# A nanobody against a Rhodococcus YbaB/EbfC protein

This site asks a binder to handle opposite charges at close quarters. Its strands carry acidic side chains beside arginines and small hydrophobic residues, so a charge that suits one neighbor may repel another. The target is a YbaB/EbfC DNA-binding family protein from Rhodococcus.

Target sequence: MTEPLEGLISRGQRALNSMQGAAETLAGLRIVHRSPDGVVEVEVDSHGAVVGLDLAPDLTRESASRLGSIIVATAETAARDALARREVILRDMQSSLTET

Starting nanobody: QVQLVESGGGLVQAGGTLKLSCAASGSTDGITLTAWYRQAPGKQRELVASIRRVGTTNYADSVKGRFTISKDNAENTLYLRMNSLKPEDTAVYYCKARVVDGGRGVDYWGQGTQVTVSS

Numbering is sequential along each chain and follows no antibody scheme. All structures, and all verdicts on whether a substitution strengthens, weakens or preserves binding, come from computation rather than measurement.

The starting design is the current lead at the outset. Its CDR2 lies against target Glu41, Glu43 and Asp54, while CDR3 reaches target Arg30 and Val32.

## The acidic patch and neighboring loops

The first candidate combines R53K, T56R, R98W and V100I, and is computed to be strongly unfavorable. No reliable pose emerges, so its new contacts are unknown. Binder Arg53 and Arg98 originally form salt bridges with target Glu41 and Glu43, Thr56 hydrogen-bonds to target Asp54, and Val100 rests on target Arg30 and Val32. Disturbing so much together may be the problem.

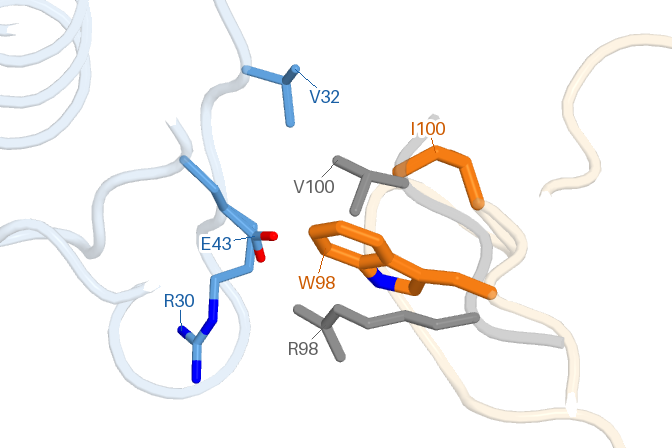
R98W and V100I on the earlier pose near target Arg30, Val32 and Glu43, with old side chains gray, new ones orange and target residues blue. Only one of the repeated predictions is pictured each time, with dashes for its possible hydrogen bonds; only those that persist from model to model count as bonds in the text.

V100P with R104D is also computed to be highly unfavorable, leaving the binder's placement uncertain. Binder Arg104 only grazes the target, but proline at 100 removes a backbone NH and could distort CDR3 where it meets target Val32.

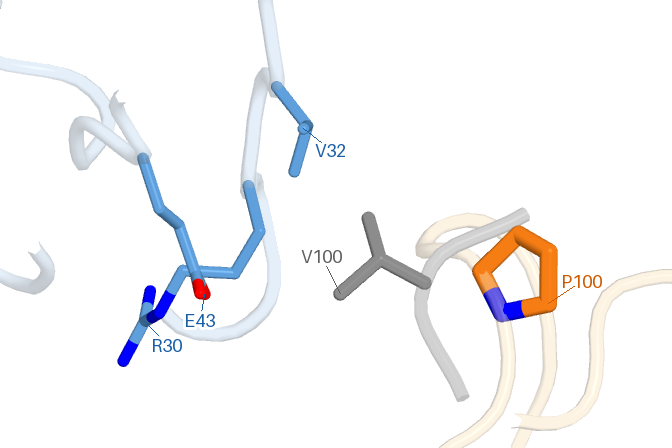
V100P on the earlier pose, near target Arg30, Val32 and Glu43.

For T32A with R104K, the computed effect is sharply unfavorable. Binder Thr32 merely brushes target Val32 and Glu43, and lysine keeps the charge at 104. These light contacts do not explain why no dependable pose results.

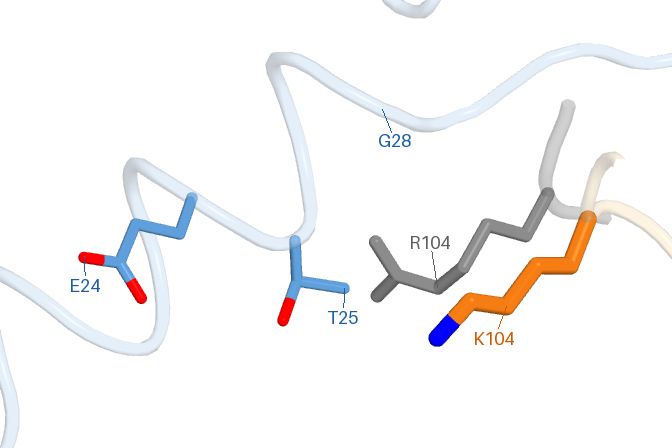
R104K near target Glu24, Thr25 and Gly28.

Pairing R53K with G55K is computed to be very unfavorable, again without a settled pose. Lysine lacks the forked group that binder Arg53 offers target Glu41. Binder Gly55 hydrogen-bonds through its backbone to target Asp54, and a side chain might strain that turn.

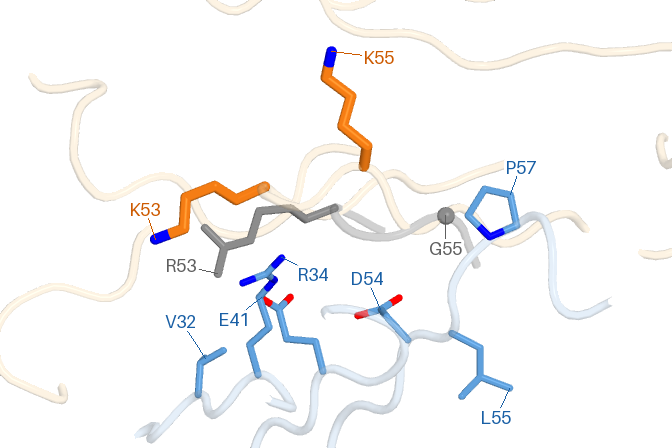
R53K and G55K among target Val32, Arg34, Glu41, Asp54, Leu55 and Pro57.

## Around target Arg30 and Asp54

G105A alone is computed to be favorable. The binder's glycine hardly reaches target Gly28 and Arg30, whereas alanine packs against Arg30. The added methyl plausibly supplies nonpolar contact and steadies the loop. Although binder Arg52 loses its salt bridge to target Glu43, this candidate becomes the current lead.

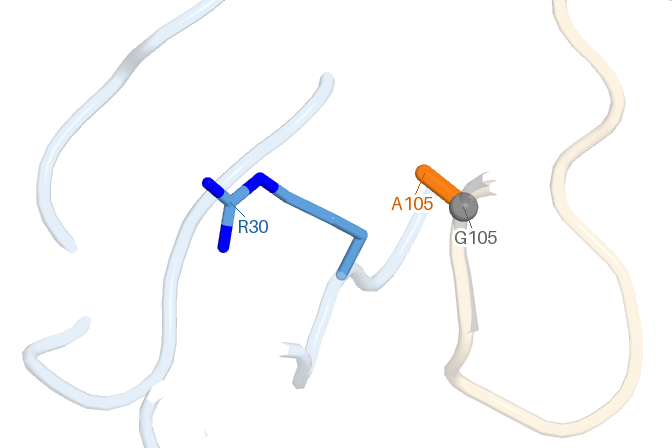
G105A beside target Arg30.

Together, T32K, V54Y, V100H and A105W are computed to be strongly unfavorable. Each enlarges a compact binder residue, including Val54 against target Val39, Leu55 and Ala56, and Ala105 against target Arg30. Crowding is plausible, but there is no trustworthy pose to check.

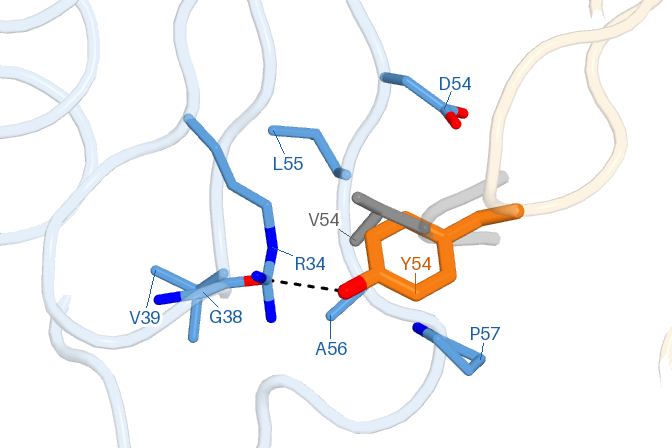
V54Y near target Arg34, Gly38, Val39 and Asp54 through Pro57.

R104I, on its own, is computed to be heavily unfavorable, and the complex becomes uncertain. The binder's arginine only skims target Gly28 and Arg30, so lost contacts offer little explanation.

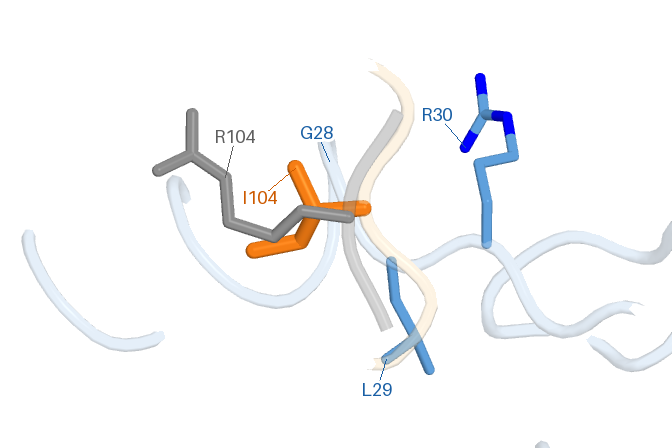
R104I on the earlier pose, near target Gly28, Leu29 and Arg30.

The computed result for T56L with R98E is very unfavorable, with no credible pose. Binder Thr56 hydrogen-bonds to target Asp54 and the Leu55 backbone, and leucine has no hydroxyl to contribute. Glutamate at 98 would face target Glu43 with a like charge.

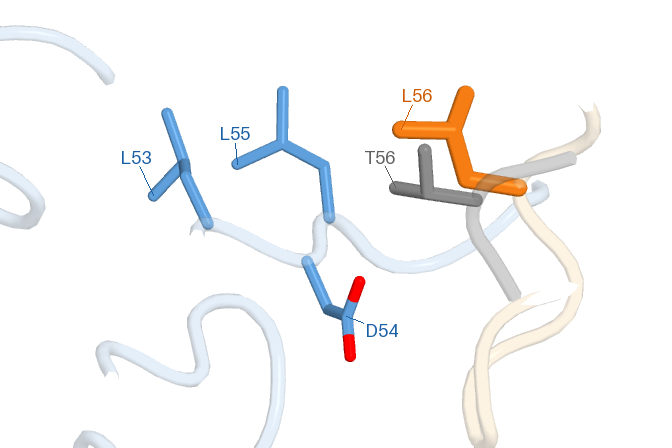
T56L beside target Leu53, Asp54 and Leu55.

A candidate carrying R52D, V54W, R98L and G102V is computed to be severely unfavorable and cannot be placed reliably. It would put an acid beside target Asp54, enlarge a packed valine, remove the salt bridge to target Glu43 and stiffen the loop near target Arg85. Any of these could contribute.

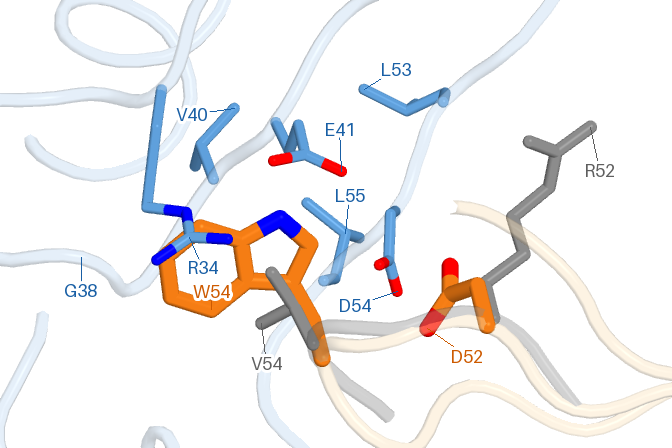
V54W and R52D on the earlier pose, near target residues including Arg34, Glu41 and Asp54.

R52S, R53E, G103Y and A105Q are jointly computed to be strongly unfavorable, with the pose unresolved. Reversing the charge at binder position 53 likely repels target Glu41. The other substitutions alter packing on target Asp54 and both backbone bonding and packing at target Arg30.

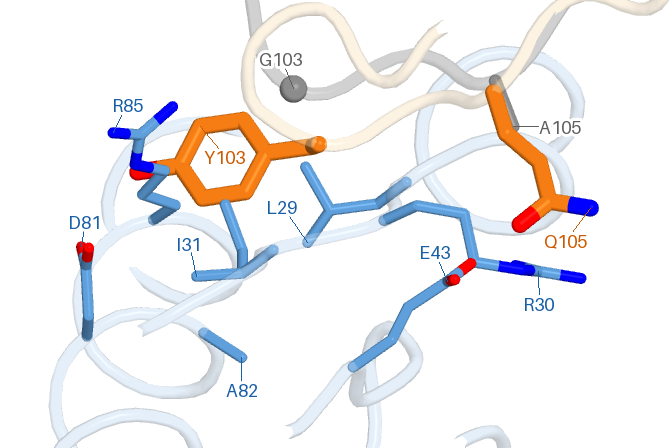
G103Y and A105Q on the earlier pose, near target residues including Arg30, Ile31 and Arg85.

The single substitution R52V is computed to be highly unfavorable and yields no convincing pose. In the current lead, binder Arg52 simply packs on target Asp54. Its reach and positive charge near the acidic patch may matter even without a salt bridge.

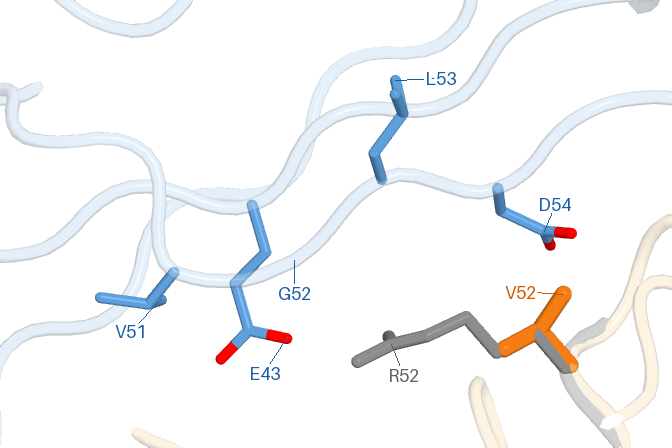
R52V on the earlier pose, near target Glu43 and Val51 through Asp54.

## The hydrophobic patch and its acidic border

G30S, T34M, V54L and R104L together are computed to be favorable, and become part of the current lead. Binder Leu54 packs on target Val40 in place of Glu41 while keeping Val39, Asp54, Leu55 and Ala56, which suggests a better nonpolar fit. Binder Ser30 and Met34, like their predecessors, make no steady contact, and Leu104 touches only lightly.

Elsewhere, binder Arg52 regains its salt bridge to target Glu43 and Thr32 hydrogen-bonds to target Glu41. Binder Gly55 and Thr56 give up some backbone bonding, and Val100 leaves target Arg30. No single substitution can take the credit.

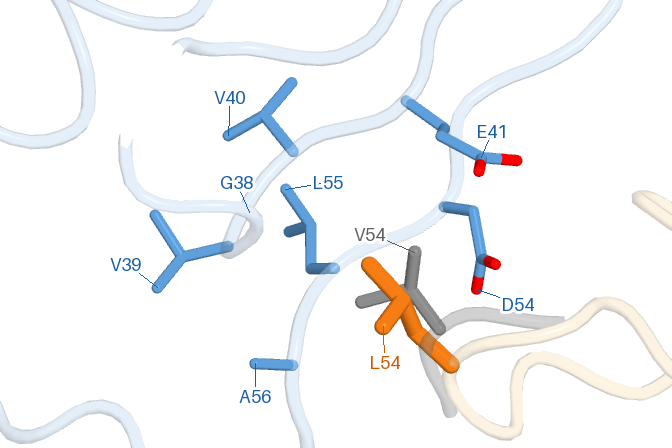
V54L among target Gly38 through Glu41 and Asp54 through Ala56.

R52S with R98H is computed to be unfavorable. Both salt bridges to target Glu43 give way: binder Ser52 hydrogen-bonds to target Asp54, and His98 hydrogen-bonds and packs against Glu43. Binder Arg53 and Leu54 also lose backbone bonds to target Asp54, suggesting a loosened CDR2.

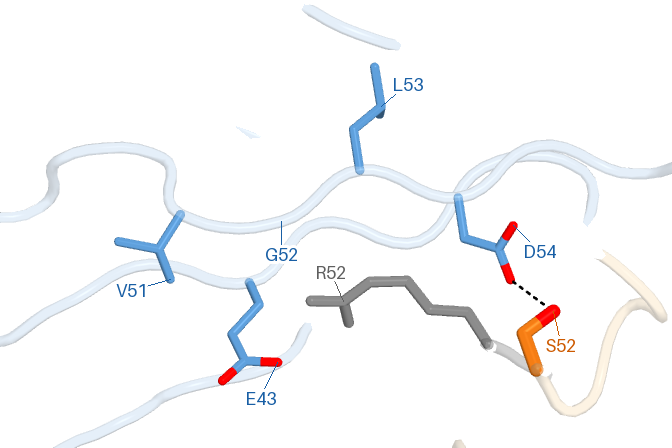
R52S near target Glu43 and Val51 through Asp54.

Combining S30N, T32N, L54I and G103R is computed to be sharply unfavorable, and no pose is dependable. Binder position 30 has no steady contact to lose. The others put at risk the Thr32 bond to target Glu41, the fit of Leu54, and the Gly103 backbone bond, now made with target Val32.

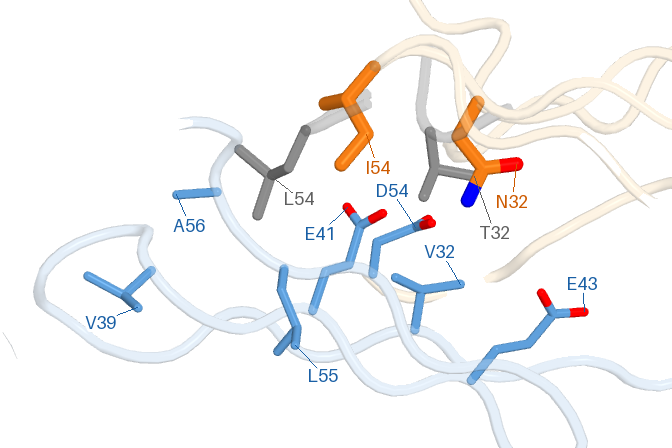
L54I and T32N near target residues including Val32, Val39, Glu41 and Asp54.

## CDR3 between target Glu43 and Arg85

R98Q with V100D is computed to be favorable, making it the current lead. Binder Gln98 trades a salt bridge to target Glu43 for a hydrogen bond and no longer sets a positive charge near target Arg30. That relief may explain the gain, though neither substitution is tested alone. Binder Asp100 keeps the packing on target Val32 despite a like charge near Glu41, and binder Thr32 now packs on Glu41 instead of hydrogen-bonding.

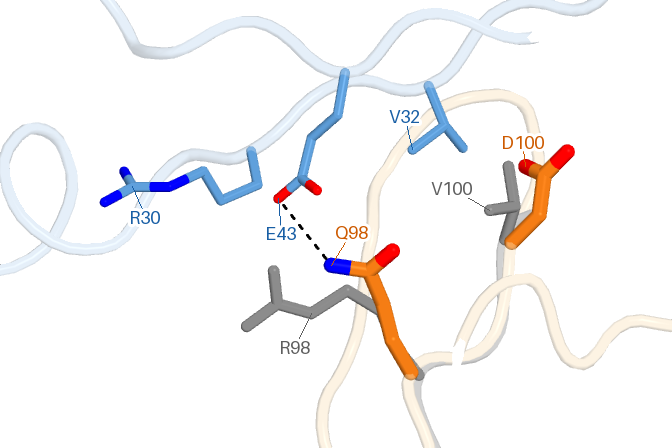
R98Q and V100D near target Arg30, Val32 and Glu43.

The set Q98R, G103S, L104R and A105G is computed to be strongly unfavorable. Binder Arg98 sits near target Arg30 without bridging to Glu43, and Gly105 loses alanine's packing and backbone bond with Arg30. Binder Ser103 shifts the backbone bond from target Val32 to Arg30, while Arg104 packs on target Gly28. Binder Leu54 leaves target Val39 and Ala56, so the disruption appears to extend beyond CDR3.

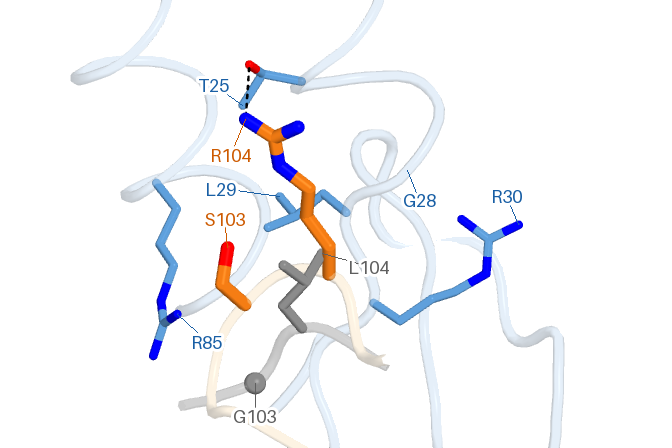
G103S and L104R, with the old binder laid onto the new pose, near target Thr25, Gly28, Leu29, Arg30 and Arg85.

For Q98R with G103Q, the computed outcome is very unfavorable. Binder Arg98 recovers its salt bridge to target Glu43, but again approaches target Arg30. Binder Gln103 makes a backbone hydrogen bond to target Arg85 in place of glycine's pairing with Val32. The salt bridge seems insufficient to offset these changes.

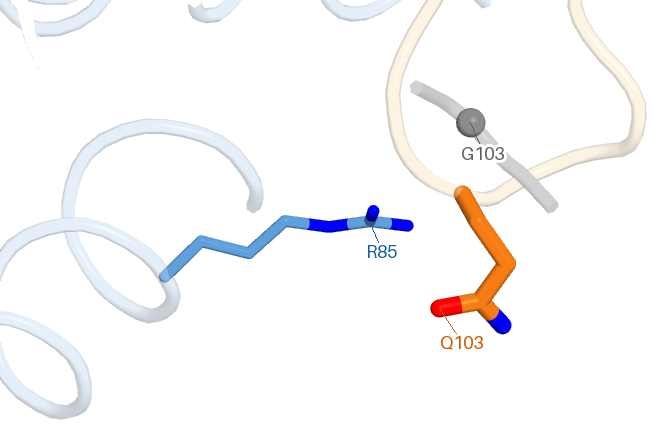
G103Q near target Arg85, with the old binder laid onto the new pose.

G102F is computed to be about neutral and is not carried forward. The binder's backbone hydrogen bond to target Arg85 persists, and the ring adds no contact, which probably explains the tolerance.

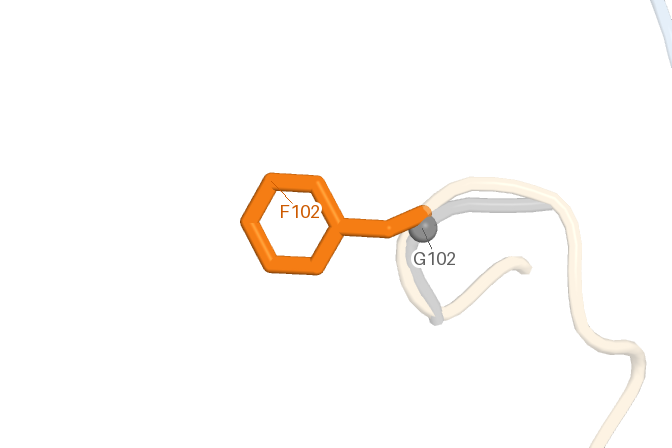
G102F, with no target residue close enough to be drawn.

## The whole interface

The best design carries G30S, T34M, V54L, R98Q, V100D, R104L and G105A. It is computed to be far more favorable than the start, and its interface is predicted with confidence.

Final nanobody: QVQLVESGGGLVQAGGTLKLSCAASGSTDSITLMAWYRQAPGKQRELVASIRRLGTTNYADSVKGRFTISKDNAENTLYLRMNSLKPEDTAVYYCKAQVDDGGLAVDYWGQGTQVTVSS

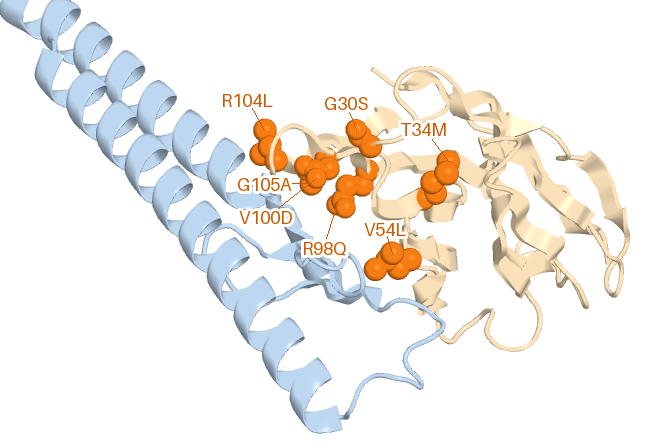
The final complex, with the target pale blue, the binder pale orange and side chains that differ from the start as orange spheres.

The predictions favor a CDR2 that complements the target's acids: binder Arg52 for target Glu43, Arg53 for Glu41, and Thr56 for hydrogen bonds to Asp54 and Leu55. Binder Leu54 supplies a medium-sized hydrophobic side chain for target Val39, Val40, Leu55 and Ala56, and binder Thr32 packs on target Glu41.

In CDR3, they favor neutral, polar Gln98 between target Glu43 and Arg30, accompanied by Asp100 against target Val32. Binder Gly103 pairs with the Val32 backbone, Ala105 fits against target Arg30, and position 102 reaches target Arg85 with either glycine or phenylalanine.

The predictions argue against valine in place of binder Arg52 and, in the earlier setting, isoleucine at 104. Acids at 52, 53 or 98, aromatics at 54 and side chains at 103 also look worth avoiding, although that evidence comes only from combined substitutions.